Scientist: The target is a DUF4440 domain-containing protein from Microbacterium testaceum: MDTEAAWAAERALLRPDVRHDETALRTLLAPDFREFGQSGRAYDRNQMIAALLVSPGEDVPIHLSEQTTLPLGPDTVLLTYLLSHDGRLSRRSSVWRCADGEPRLVFHQGTSVGG

The starting binder is a nanobody: EVQLAESGGGLVEPGGSLRLSCAASGRTDGIFFMGWGRQAPGKQRELVATIDKLGGTEYVDSVKGRFTISRDNAKNTVYLQMNSLKPEDTAVYYCNADEPGRIISNEDSWGQGTQVTVSS

Numbering is sequential along each chain, with no antibody scheme. What does the site look like?

Colleague: It spans helices, strands and loops. In the binder's CDR1, F32 rests on target A50, A51 and V54, while F33 lies against target R41, Y43 and Q47. CDR3 sets I103 against target L14 and R19 and makes polar contacts with target S39, R41, Y43, R88 and S112. All structures and binding effects here are computed rather than measured.

Scientist: Taking the start as the current lead, what happens with F32G and I103R together?

Colleague: That variant underperforms in silico. It has no reliable pose, so only the old contacts can guide us. Glycine removes the ring that covers target A50, A51 and V54, and arginine brings a positive charge to a position beside target L14 and R19. Either could be costly.

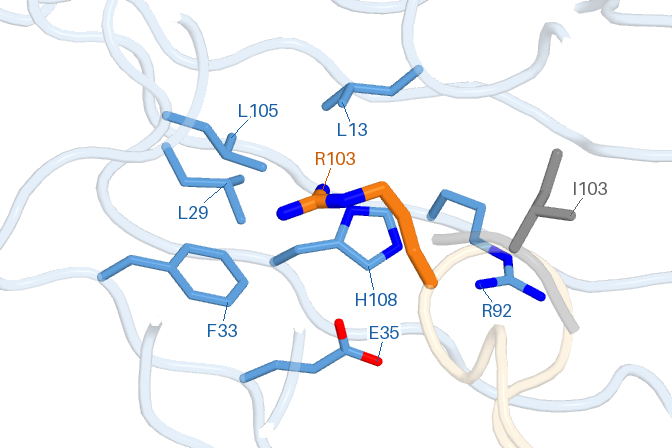
I103R is overlaid on the earlier pose, with the old side chain gray, the new one orange, and target residues including L13, E35 and R92 blue. Each close-up shows one of several predicted models, with close polar atoms joined by dashes; only those that persist from model to model count as bonds in the text.

Scientist: How about P100F, in CDR3?

Colleague: It comes out about level with the current lead in silico and is not kept. The proline has no consistent contact, whereas phenylalanine reaches target E35, Y43, M48 and A51. Binder D98 also settles against target R41, but binder D108 loses its hydrogen bond to target S39, so gains and losses may cancel.

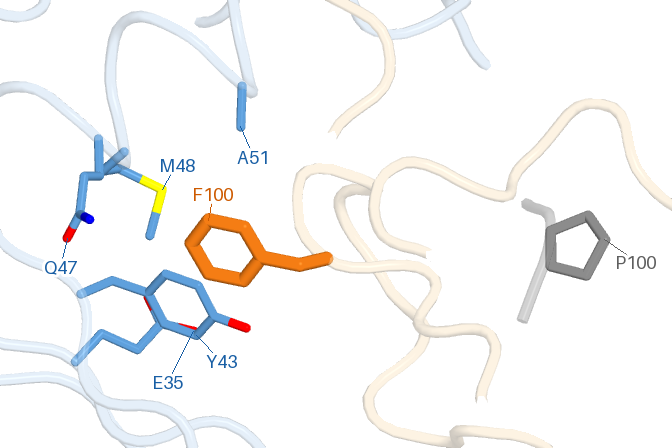
P100F is shown in the new pose with target E35, Y43, M48 and A51.

Scientist: And R27H with E58N, in the binder's CDR1 and CDR2?

Colleague: In silico, the pair underperforms. Binder R27 forms a salt bridge with the target's E58, which a shorter, mostly neutral histidine would probably lose. The binder's own E58 only grazes target Q47. With no dependable placement for the variant, the cause stays open.

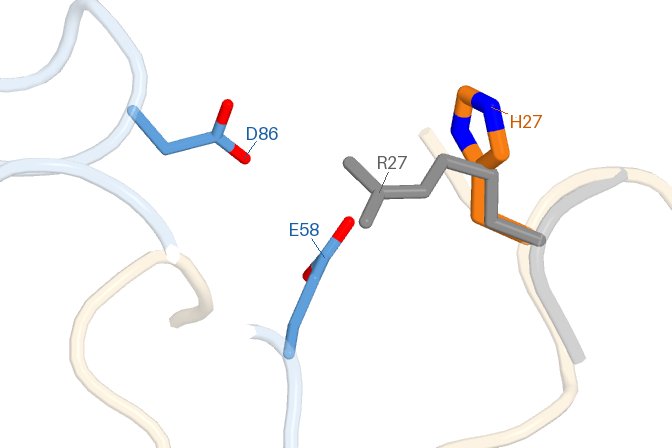
R27H is overlaid on the earlier pose beside target E58 and D86.

Scientist: What does I104R do in CDR3?

Colleague: It outperforms the start in silico and becomes the current lead. Isoleucine has no lasting partner there, but arginine forms a salt bridge with target E58, and binder I103 now touches that glutamate too. A long, positive side chain plausibly helps by reaching an acidic loop.

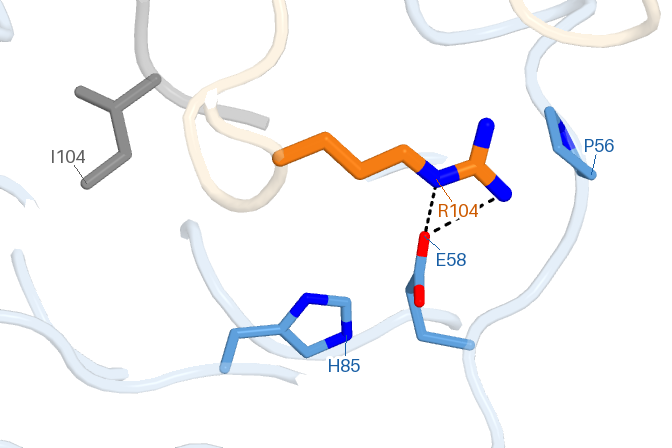
I104R is shown in the new pose with target P56, E58 and H85.

Scientist: On that background, what about P100F with S105P?

Colleague: The combination underperforms in silico, and its pose is uncertain. In the current lead, P100 now sits against target Y43, M48 and A51, while S105 skims target R88 and S112. Proline restricts the backbone, so removing one and adding another may reshape CDR3 unfavorably in this setting.

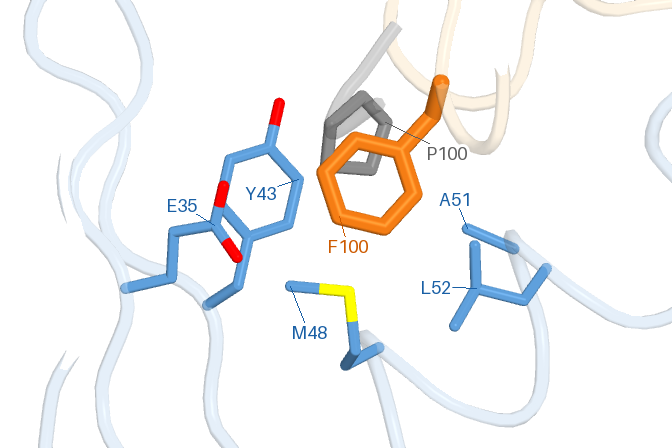
P100F is shown among target Y43, M48, A51 and L52.

Scientist: Suppose the binder takes E58H and I103Y?

Colleague: Then it underperforms in silico. Binder E58 hardly meets target Q47, but I103 nestles among target L14, R19, E58, I62 and H85. A broad tyrosine ring may fit that space poorly, though no trustworthy pose confirms this and the histidine could contribute.

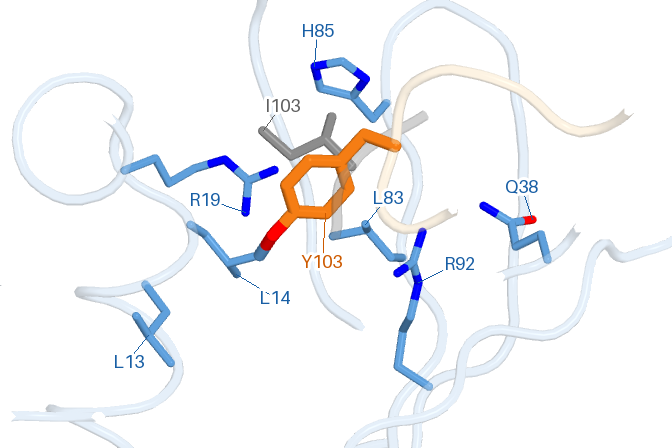
I103Y is shown with target L14, R19, L83 and H85.

Scientist: What comes of F32L plus R102S?

Colleague: This variant underperforms in silico and cannot be placed with confidence. In the current lead, R102 forms a salt bridge with target E10, leans on L13 and H108, and hydrogen-bonds to H108 and, through its backbone, R92. Serine is probably too short to span that surface. Leucine at 32 also gives up the flat ring against target A50, A51 and V54.

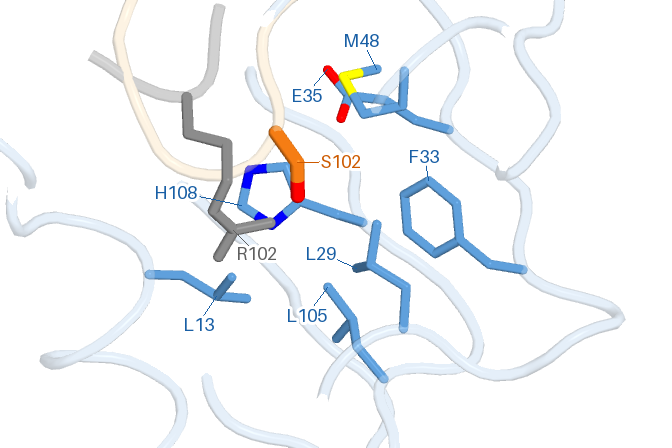
R102S is shown with target L13, E35 and H108.

Scientist: And R27Q together with L54Y?

Colleague: Together they underperform in silico, leaving no clear pose. By now binder R27 only brushes target D86, and binder L54 only brushes target A50. Such light contacts do not explain the result.

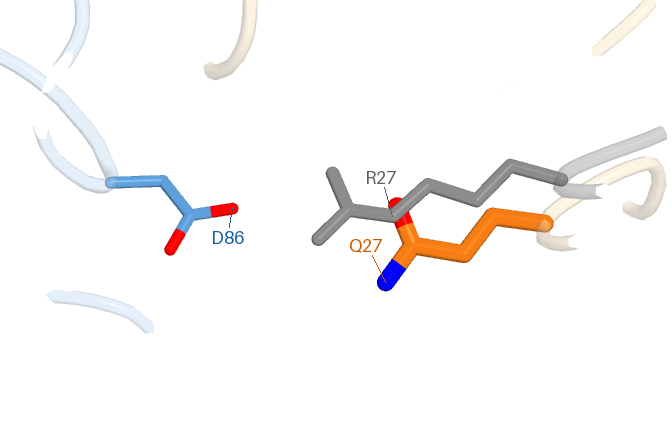
R27Q is shown beside target D86.

Scientist: What about N96L, at the base of CDR3?

Colleague: It roughly ties with the current lead in silico, so N96 stays. Leucine gives up the hydrogen bond to target R41 for a faint contact with S39. Binder D98 gains contact with target S39, while I103 loses contact with target E58. The asparagine's hydrogen bond appears dispensable.

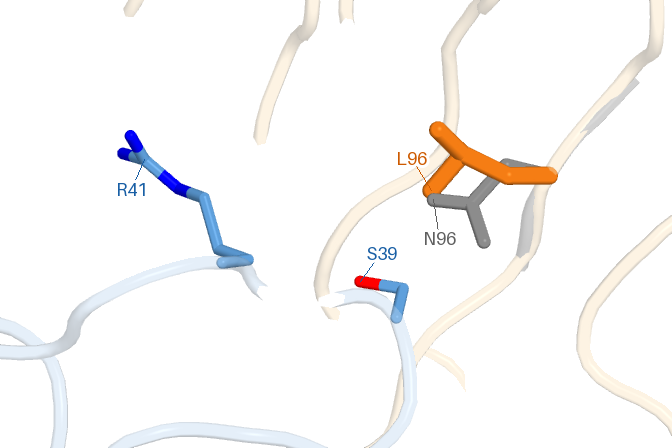
N96L is shown with target S39 and R41.

Scientist: How does G56K, in CDR2, fare alongside P100F?

Colleague: The variant outperforms the current lead in silico, and both mutations carry forward. Where glycine has no regular partner, K56 forms a salt bridge with target D44. F100 keeps the proline's contacts with target Y43, M48 and A51 and adds L52. The pose also shifts: binder F32 trades target V54 for Y43 and Q47, binder D52 gains a hydrogen bond to target Q47, and binder D98 loses its bond to target Y43. The ring seems suited to this hydrophobic patch, but P100F alone is neutral in the starting design, so the gain may depend on the lysine or the background.

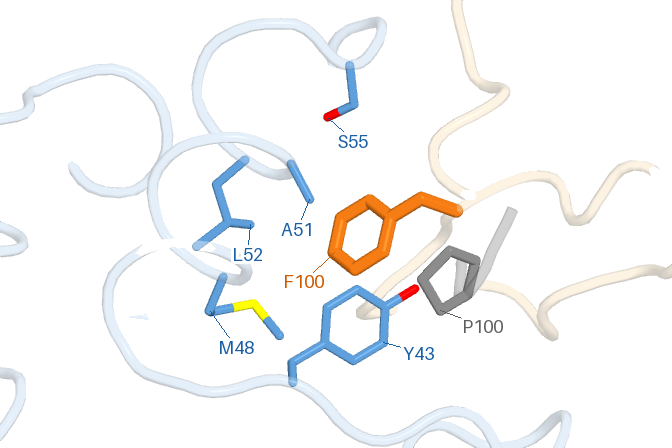
P100F is shown in the new pose with target Y43, M48, A51, L52 and S55.

Scientist: What if F100P restores the proline and G101D goes in next door?

Colleague: That underperforms in silico. Proline retains target Y43 and A51 but loses M48 and L52. G101 merely skirts target Q38 and E58, whereas aspartate contacts G37 and Q38 and makes hydrogen bonds involving backbone atoms with Q38 and R92. However, it puts a negative charge near target E35, and binder R102 and I103 lose backbone bonds to target E58. Repulsion and lost packing may outweigh the added bonds.

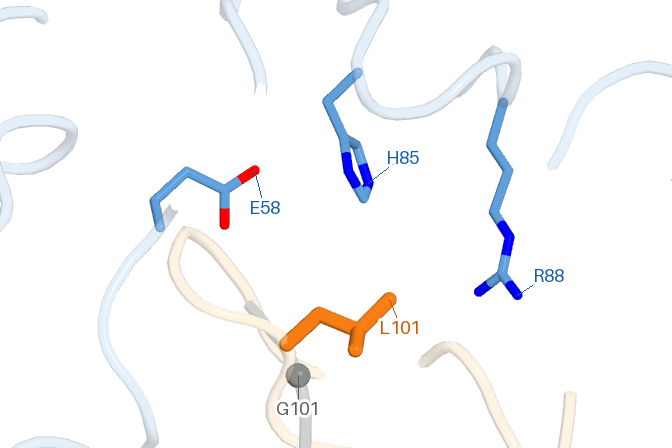
G101L is shown with target E58, H85 and R88.

Scientist: Before that pair in the series comes D52E with G101L, made from the same current lead. How does it compare?

Colleague: It underperforms by a wide margin in silico, with no reliable pose. The longer glutamate may disturb the hydrogen bond from binder D52 to target Q47. Leucine adds bulk near target Q38 and E58 and removes glycine's backbone freedom. The two effects cannot be separated.

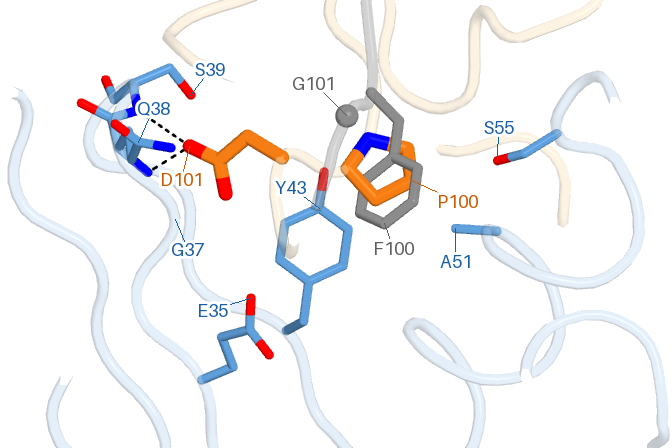
F100P and G101D are shown with target E35, Q38, Y43 and A51.

Scientist: What does L54N do alone?

Colleague: In silico it underperforms badly, and the binder's placement becomes uncertain. Since the pose shift, binder L54 rests against target A50. Asparagine is similar in size but polar, which suggests that this spot on the helix favors a nonpolar partner.

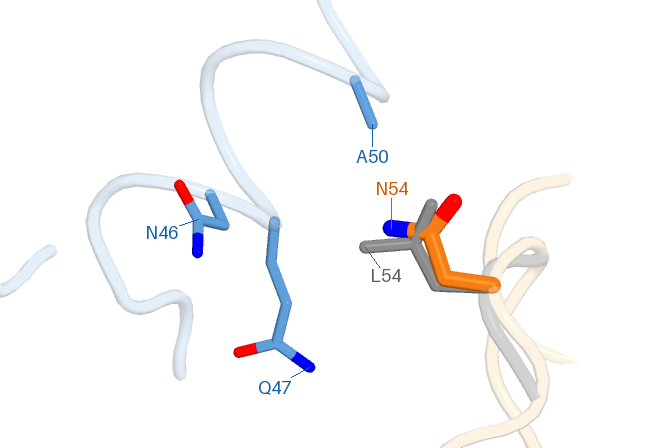
L54N is overlaid on the earlier pose beside target N46, Q47 and A50.

Scientist: And R102F combined with S105P?

Colleague: This pair outperforms in silico and becomes the current lead. F102 gives up the arginine's salt bridge to target E35 and hydrogen bond to H108, yet lies against R19, E35, L52 and H108 and keeps the backbone bond to R92. P105 exchanges a hydrogen bond to target S112 for contact with R88. Backbone bonds from binder residues 102 to 104 to target E58 disappear. Better packing may compensate, though neither mutation is isolated. S105P also features in an earlier unfavorable pair, so its worth alone is unknown.

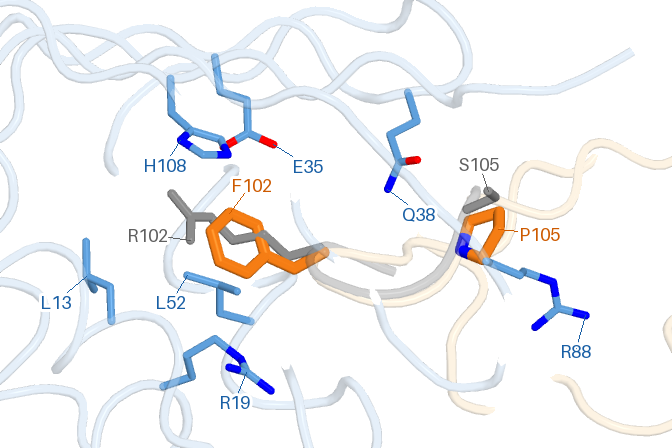
R102F and S105P are shown with target R19, E35, L52, R88 and H108.

Scientist: What is the effect of D98E?

Colleague: It outperforms the current lead in silico and is kept. Both acids hydrogen-bond to target S39 and form a salt bridge with R41, so the differences lie nearby. Binder I103 gains a backbone bond to target Q38, P105 gains contact with Q38, and N106 moves its hydrogen bond from Q38 to S39, while N96 loses its bond to R41. The extra methylene may let CDR3 settle differently while preserving the charge pair.

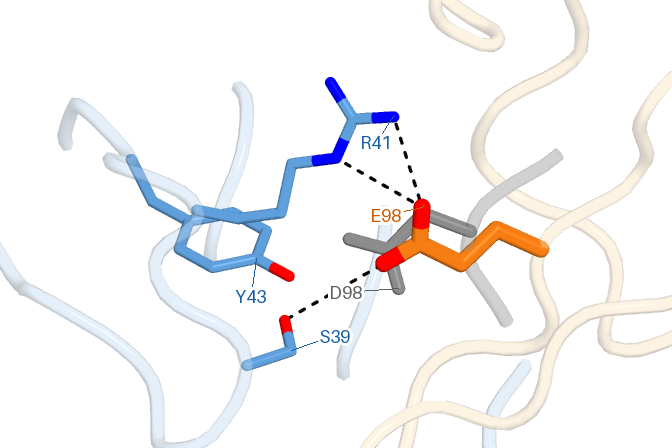
D98E is shown with target S39, R41 and Y43.

Scientist: How about F33Y with K56G in the binder?

Colleague: That variant underperforms heavily in silico. Tyrosine meets target R41 and Y43 just as phenylalanine does, while glycine loses the salt bridge to target D44. Binder F32 slips from target Y43 and Q47 back to V54, and D52 loses its bond to Q47, although I103 gains target R19. This looks like a partial reversal of the earlier shift, which either mutation could cause.

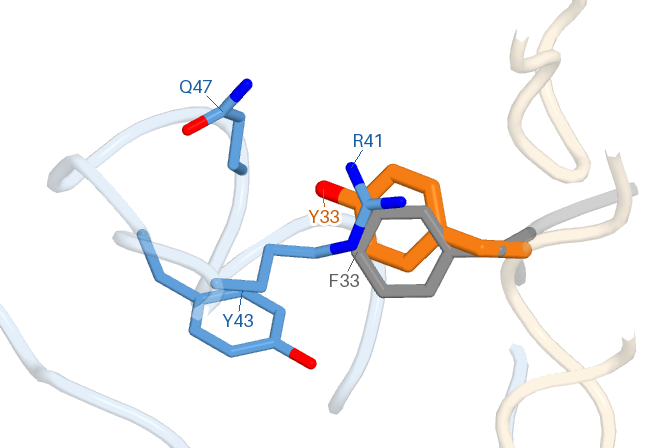
F33Y is shown with target R41, Y43 and Q47.

Scientist: And K53L with G101S?

Colleague: The pair outperforms the current lead in silico, and both are kept. Lysine only grazes target V54, whereas leucine sits against it, a sensible hydrophobic match. Neither residue at 101 holds a consistent contact, though serine could influence the loop's shape. Binder G30 gains a backbone-to-backbone bond with target V54, F102 gains target L14, and I103 gains target R19. The bond from N106 to target S39 and the salt bridge from K56 to target D44 are lost, so that bridge seems inessential here.

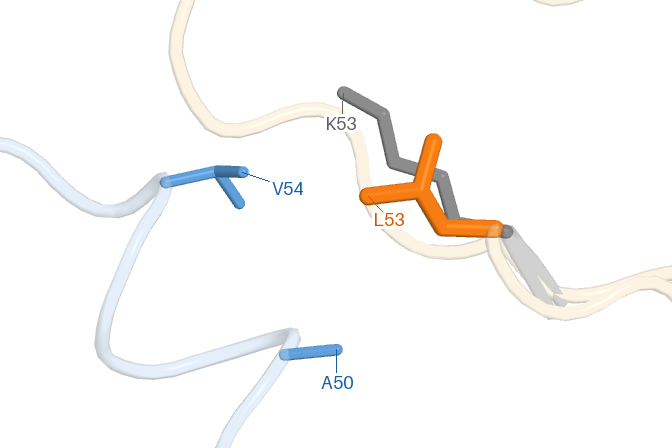
K53L is shown with target A50 and V54.

Scientist: Which design is best overall?

Colleague: The one carrying K53L, G56K, D98E, P100F, G101S, R102F, I104R and S105P. It far outperforms the start in silico, with a confidently predicted interface: EVQLAESGGGLVEPGGSLRLSCAASGRTDGIFFMGWGRQAPGKQRELVATIDLLGKTEYVDSVKGRFTISRDNAKNTVYLQMNSLKPEDTAVYYCNAEEFSFIRPNEDSWGQGTQVTVSS

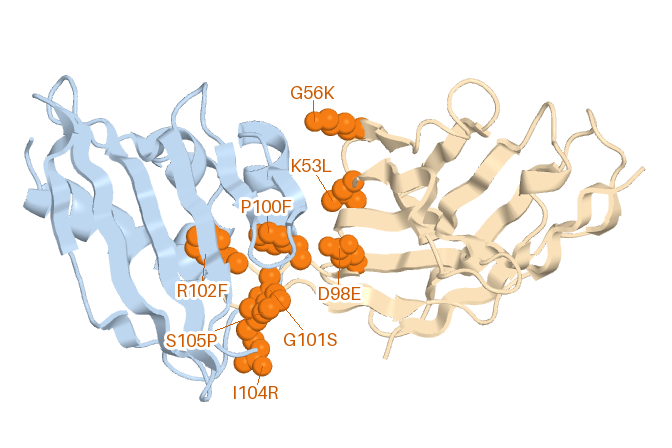
The final complex is shown with the target pale blue, the binder pale orange, and side chains that differ from the start as orange spheres.

Scientist: So what does this target want from a binder?

Colleague: The predictions favor nonpolar cover for the target's Y43 and its N46 to V54 stretch, supplied by rings at binder 32, 33 and 100 and leucines at 53 and 54. They also favor an aromatic residue at binder 102, against target L14, R19, L52 and H108, and isoleucine at 103, against target I62, L83 and H85. Polar contacts complete the fit: glutamate at binder 98 pairs with target R41, binder D52 bonds to target Q47, and the CDR3 backbone bonds to target Q38, S39 and R92. Binder R104 helps when introduced but ends up beside the like-charged target R88, so its final value is unclear.

The clearest thing to avoid is polar asparagine at binder 54. Less certainly, since the mutations come in pairs, the predictions disfavor shrinking 32 or 102, enlarging 103, putting leucine or aspartate at 101, and combining F33Y with K56G.